An aspartate, charged among largely hydrophobic neighbours, distinguished the site examined on the target, bacterial molybdopterin converting factor subunit 1. All structures and binding outcomes described here were computed, not measured.

Target sequence: MKIEIRLFATFREGRFKKEVWDLPEGTKVIDVLNRLGIKPEEIAILLVNGLDAEPDRVLKDGDYISLFPPVGGG

Starting nanobody sequence: QWQLVESGGGLVQAGGSLRLSCTASGFPVSSLRMGWYRQTAGNEREWVAFIIPGGSTPYADSVKGRFTISRDNAKNTVYLQMNSLKPEDTAVYYCAAYDKSSKKHSWGQGTPVTVSS

The predicted pose of the binder on its target:
Amino acid sequence: MKIEIRLFATFREGRFKKEVWDLPEGTKVIDVLNRLGIKPEEIAILLVNGLDAEPDRVLKDGDYISLFPPVGGG
Amino acid sequence: QWQLVESGGGLVQAGGSLRLSCTASGFPVSSLRMGWYRQTAGNEREWVAFIIPGGSTPYADSVKGRFTISRDNAKNTVYLQMNSLKPEDTAVYYCAAYDKSSKKHSWGQGTPVTVSS
Repeated sequence: MKIEIRLFATFREGRFKKEVWDLPEGTKVIDVLNRLGIKPEEIAILLVNGLDAEPDRVLKDGDYISLFPPVGGG
Repeated sequence: QWQLVESGGGLVQAGGSLRLSCTASGFPVSSLRMGWYRQTAGNEREWVAFIIPGGSTPYADSVKGRFTISRDNAKNTVYLQMNSLKPEDTAVYYCAAYDKSSKKHSWGQGTPVTVSS
């Protein structure tokens, strides 16, 4: 299945702004975070398809994840 | 029960501006993450802008530099100032409040915005 990952602010540093990953069915948000090297406690806003989600959310083909750190201002 | 009422939508020419308002009742807008989403027919709602407690205001890349979210705590109201509007900004705009402790959104009924070329 294909999942789009959108990173914001300091999460982009040393990584990317946007990538599409091909992942096994049954992959959860937390599995993506582990591969990125991002801990759930580092995330201020975690979205799947524009809506708040939890790290234990199971992903579906075509989902997109957006990750924002707690740094203010933009 | 929490209520959100949007206003300020309408028809506007490309390049124009609108200011949307969202008045909340039942909770202070300063206490929760407030935000604007938009939806076109046949598509899922997409995130536009948030304002979080403490004042941080993240924006979707498609609107950054053109849209500004703000709040007036005395009026318990959140605003979305939309400048340099494009036809692709045409959507129904929804105000939302997110309560992290209950993990629930509260939504307004939506205010339609049409941007004509």

Residues were numbered sequentially along each chain, not by an antibody scheme. Mutations were made in the template, the best nanobody so far. The first template was the starting design, which could not be placed reliably on the target.

## Variant 1

This variant carried glutamate in place of Arg33 (CDR1) and methionine in place of Tyr98 (CDR3), neither of which had assignable contacts. It was predicted to be the weaker binder. Its placement also remained uncertain, leaving the loss unexplained.

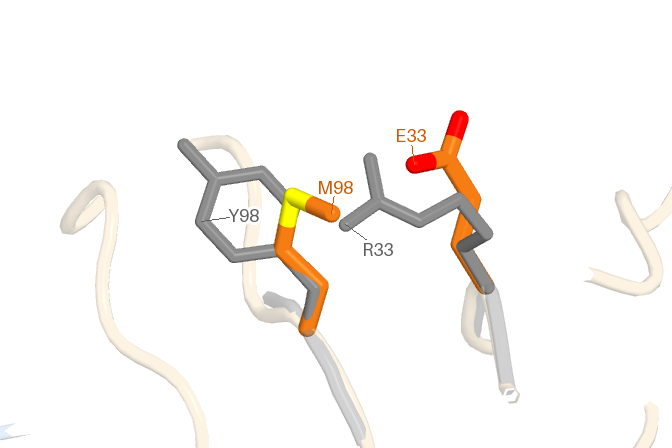
Glutamate in place of Arg33 and methionine in place of Tyr98, with the template overlaid on the new pose (old side chains gray, new orange; target residues, blue elsewhere, were too distant to draw). Each close-up shows one of several predicted models, with close polar atoms joined by dashes; some don't hold up in repeat predictions, and the text doesn't count them.

## Variant 2

When valine in place of Leu32 (CDR1) was modeled, the complex was essentially unaffected. Neither model defined an interface, and leucine was retained.

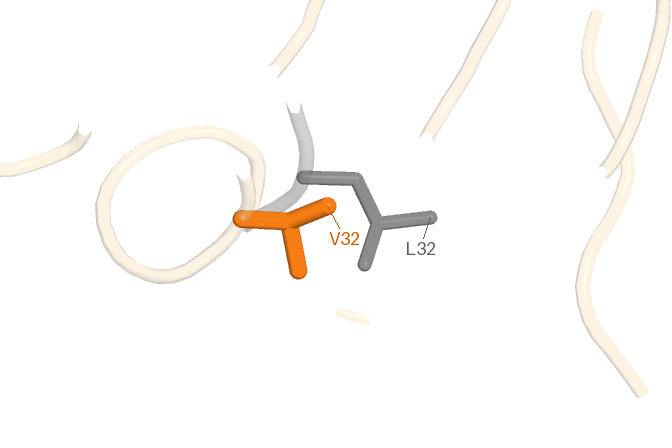
Valine in place of Leu32, with no target residue near enough to draw.

## Variant 3

Once isoleucine was introduced in place of Phe50 (CDR2), the nanobody became a weaker predicted binder. No dependable contacts were available to explain why.

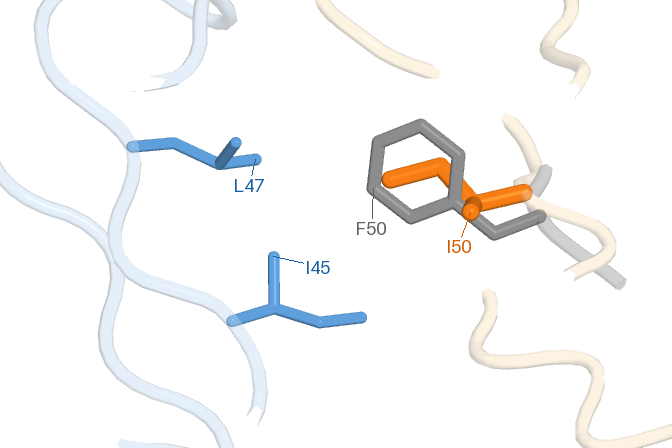
Isoleucine in place of Phe50, with target Ile45 and Leu47.

## Variant 4

CDR2, still without defined contacts, received leucine in place of Ile52 and tyrosine in place of Pro58. The modeled interaction strengthened greatly, and this variant became the template.

A credible pose emerged, with binder Leu52 against target Ile45 and Pro70. Binder Tyr58 lay against target Phe8, Phe68, Pro69 and Gly72 and hydrogen-bonded to the Pro69 backbone. Both residues plausibly helped by covering nonpolar surface, although their contributions were not separated.

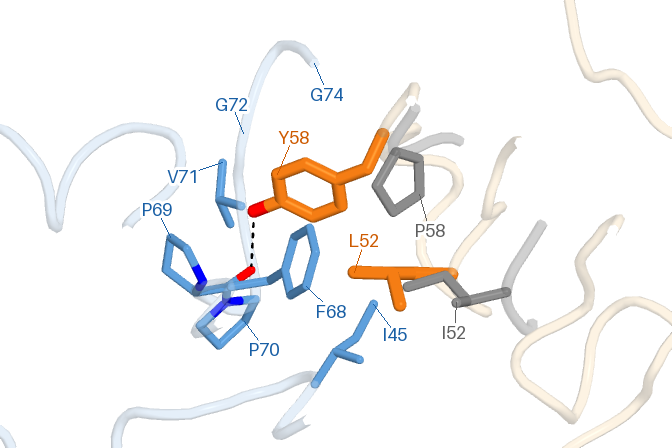
Tyrosine in place of Pro58 and leucine in place of Ile52, with target residues including Ile45, Phe68, Pro69 and Pro70.

## Variant 5

Methionine was tested in place of Lys100 (CDR3), which hydrogen-bonded to the backbone of target Ile43. Predicted affinity went down. Methionine only grazed target Ala44, and its side chain's inability to donate a hydrogen bond probably accounted for the loss.

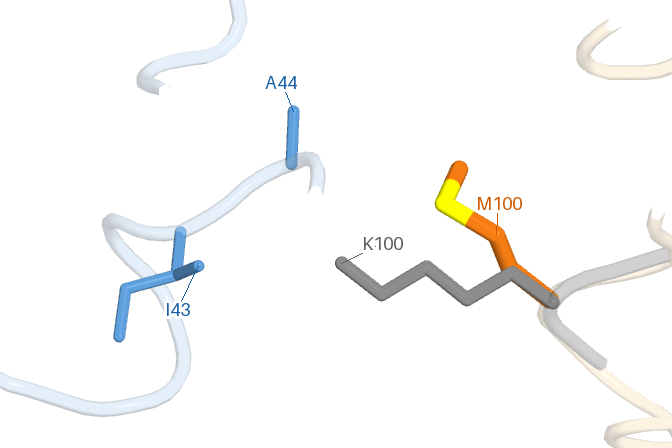
Methionine in place of Lys100, with target Ile43 and Ala44.

## Variant 6

Aspartate was put in place of Tyr58, which contacted target Phe8, Phe68, Pro69 and Gly72. The binder showed a large loss in predicted affinity relative to the template. It could no longer be positioned reliably, suggesting that a short, charged side chain suited this nonpolar patch poorly.

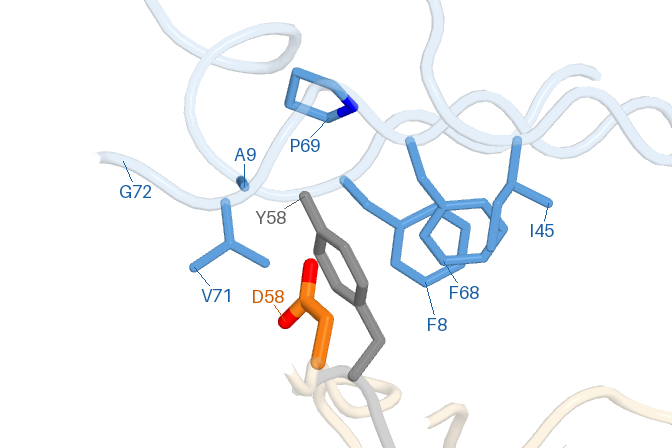
Aspartate in place of Tyr58, with target residues including Phe8, Phe68 and Pro69.

## Variant 7

A variant was built with isoleucine in place of the same Tyr58. Toward the target, it was predicted to be much the weaker binder. Isoleucine reached only target Phe68, and the pose shifted. Binder Trp107 gained contact with target Leu51, but binder Leu52 left target Ile45 and Pro70, and binder Asp61 lost its salt bridge to target Lys17. Hydrophobicity alone apparently could not replace tyrosine's reach and hydrogen bond.

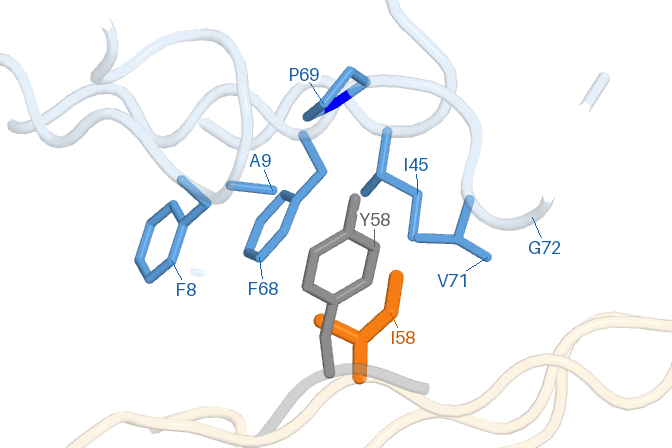
Isoleucine in place of Tyr58, with target residues including Phe8, Phe68 and Gly72.

## Variant 8

Arginine was modeled in place of His105 (CDR3), which touched and hydrogen-bonded to target Asp52. The predicted complex was destabilized.

Arginine formed a salt bridge with target Asp52 and met Leu51, and contacts appeared elsewhere. However, binder Leu52 separated from target Ile45 and Pro70, and binder Lys64 lost a hydrogen bond to the target Gly74 backbone. Accommodating the longer side chain may have cost more than the new contacts returned.

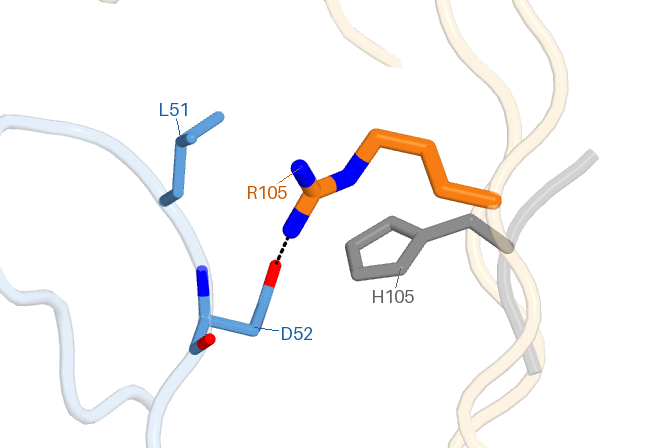
Arginine in place of His105, with target Leu51 and Asp52.

## Variant 9

Phenylalanine was introduced in place of both Tyr98, which rested on target Asp52, and Lys100, which bonded to the target Ile43 backbone. The nanobody became a far weaker predicted binder, with no reliable placement. Removing polar groups that faced polar partners was a likely cause, although neither mutation was isolated.

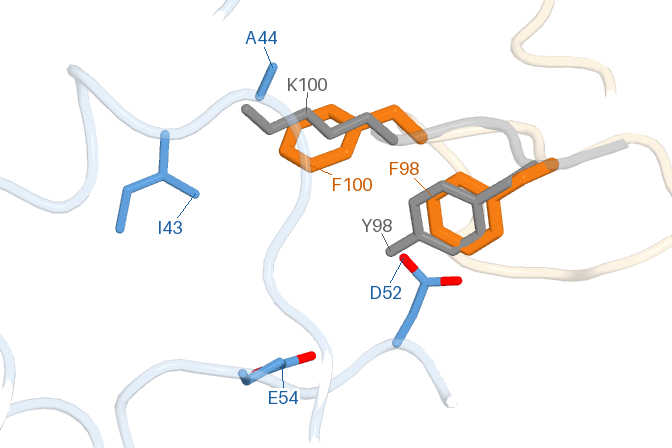
Phenylalanine in place of Tyr98 and Lys100, with target Ile43, Ala44, Asp52 and Glu54.

## Variant 10

Once arginine was introduced in place of Tyr98, the neighbour of target Asp52, the computed interaction strengthened. The mutation was carried forward.

Arginine preserved that packing and formed salt bridges with target Asp52 and Glu54. Matching this acidic pair with a positive charge apparently outweighed the loss of the links from binder Asp61 and Lys64 to target Lys17 and Gly74, respectively.

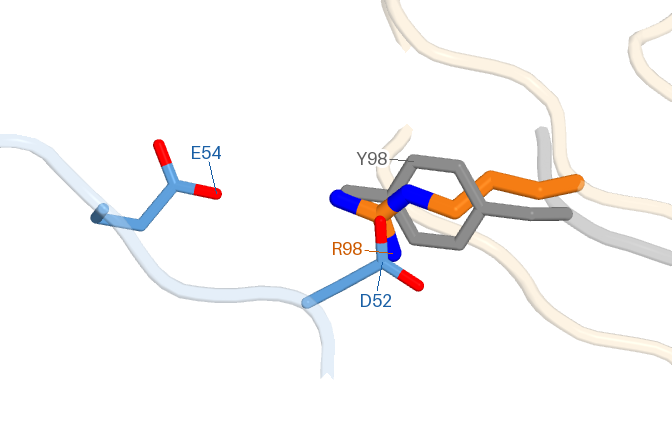
Arginine in place of Tyr98, with target Asp52 and Glu54.

## Variant 11

Threonine was tested in place of His105, which still hydrogen-bonded to target Asp52. Predicted affinity went up, and this variant became the template. Threonine made only marginal contact with that aspartate, so the contacts did not explain the gain. A smaller residue may have eased crowding near binder Arg98.

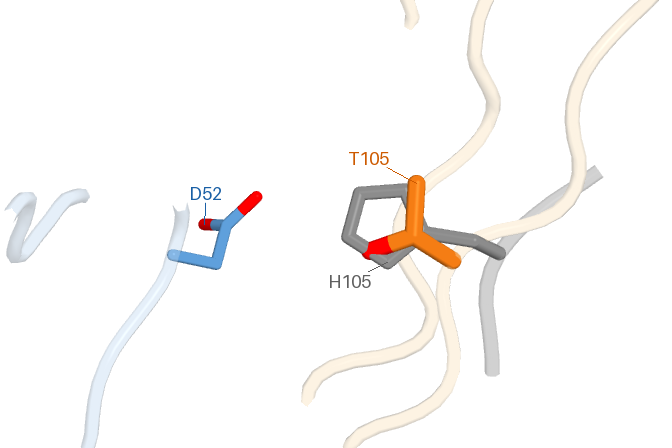
Threonine in place of His105, with target Asp52.

## Variant 12

Phenylalanine was put in place of Ser56 (CDR2), which lay against target Val71. The binder showed approximate parity with the template in predicted affinity, and serine was kept. The ring contacted target Val71 and Gly72, and binder Thr105 gained a hydrogen bond to target Asp52. Binder Tyr58 lost contact with target Gly72, possibly offsetting these gains.

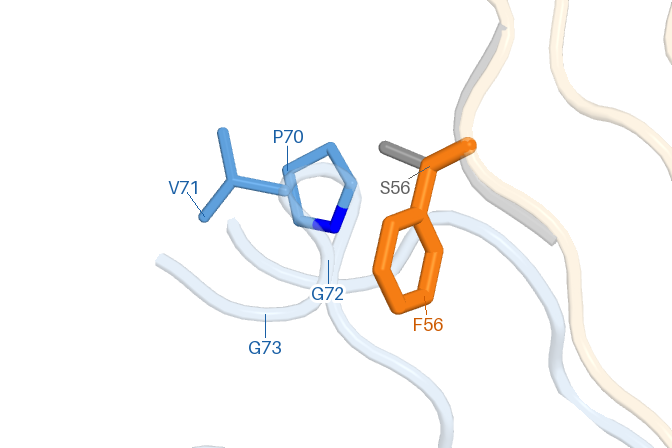
Phenylalanine in place of Ser56, with target Pro70, Val71, Gly72 and Gly73.

## Variant 13

This variant combined arginine in place of Ser56, beside target Val71, with phenylalanine in place of Thr105, which skimmed target Asp52. It was predicted to be by far the weaker binder.

Arginine only brushed target Ala9, Pro70 and Gly72, while phenylalanine pressed against target Asp52. Binder Leu52 and Tyr58 lost contact with target Ala44 and Gly72, respectively. A charge near nonpolar surface, a bulky ring against a carboxylate, or both could have been responsible.

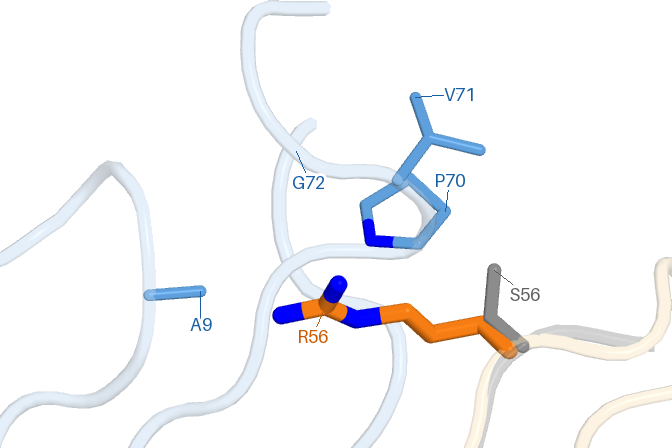
Arginine in place of Ser56, with target Ala9, Pro70, Val71 and Gly72.

## Variant 14

Alanine in place of Arg33 was modeled together with tyrosine in place of Phe50. Both original residues contacted target Ile45; the arginine also formed a salt bridge with target Asp52, and the phenylalanine touched target Leu47. The predicted complex was severely destabilized. No trustworthy pose remained, and the loss could not be apportioned between the mutations.

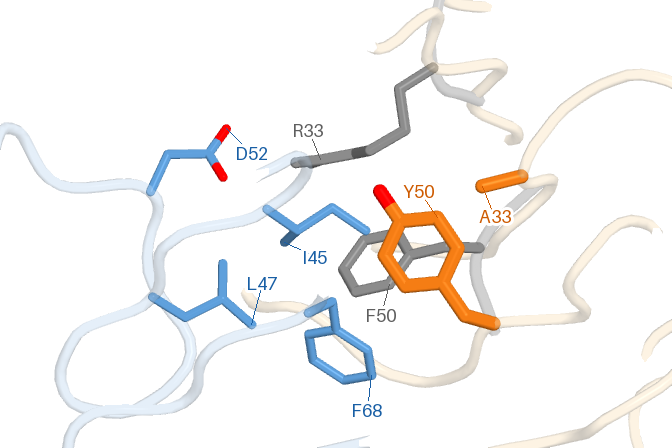
Tyrosine in place of Phe50 and alanine in place of Arg33, with target Ile45, Leu47, Asp52 and Phe68.

## Variant 15

Alanine was introduced alone in place of Arg33, the partner of target Ile45 and Asp52. The nanobody became a much weaker predicted binder. Alanine still touched target Ile45, but the salt bridge was gone and, among other rearrangements, binder Arg98 no longer packed against target Asp52. Binder Arg33 therefore appeared to anchor the charged part of the interface.

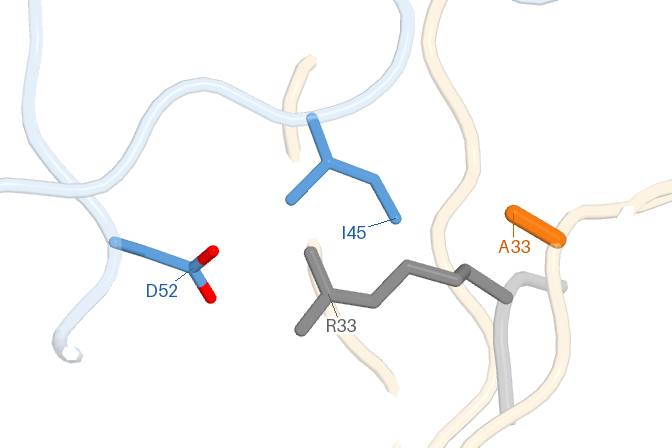
Alanine in place of Arg33, with target Ile45 and Asp52.

## Variant 16

Histidine was introduced in place of Tyr58, which in this template contacted target Ala9, Phe68 and Gly72 and hydrogen-bonded to the Pro69 backbone. The modeled interaction weakened sharply. Histidine retained target Phe68 and Gly72 but lost Ala9 and the hydrogen bond, probably because it was too short. A new bond from binder Ser56 to the target Pro70 backbone did not compensate.

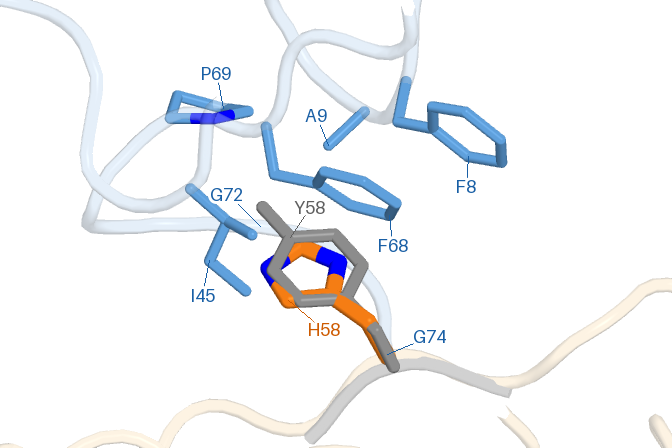
Histidine in place of Tyr58, with target residues including Ala9, Phe68, Pro69 and Gly72.

## Final design and target preferences

The best design was variant 11, carrying Leu52, Tyr58, Arg98 and Thr105. It was predicted to bind far better than the starting nanobody, and its interface was modeled with moderate confidence.

Final sequence: QWQLVESGGGLVQAGGSLRLSCTASGFPVSSLRMGWYRQTAGNEREWVAFILPGGSTYYADSVKGRFTISRDNAKNTVYLQMNSLKPEDTAVYYCAARDKSSKKTSWGQGTPVTVSS

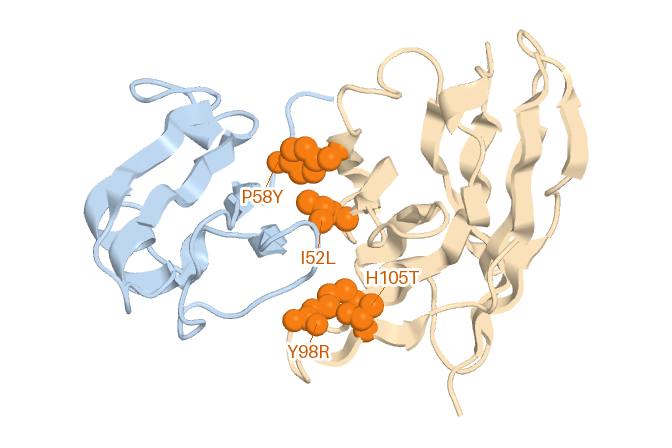
The final complex, with the target pale blue, the binder pale orange and side chains differing from the start as orange spheres.

The predictions favored hydrophobic coverage of the target's strands and adjoining loop. Binder framework residue Trp47, never varied, covered target Phe8, Leu47 and Phe68, while binder Phe50 and Leu52 shared target Ile45. At binder position 58, tyrosine combined ring packing with a hydrogen bond to the target Pro69 backbone; aspartate, isoleucine and histidine were all strongly disfavored.

For the polar part of the site, the predictions favored binder arginines at positions 33 and 98, both paired with target Asp52 and the latter also with Glu54. They also favored a hydrogen-bond donor, lysine, at binder position 100 and the small threonine at 105, while position 56 tolerated serine or phenylalanine. They argued against removing the charged anchors, adding bulk at 105, or gaining a salt bridge at the expense of hydrophobic packing.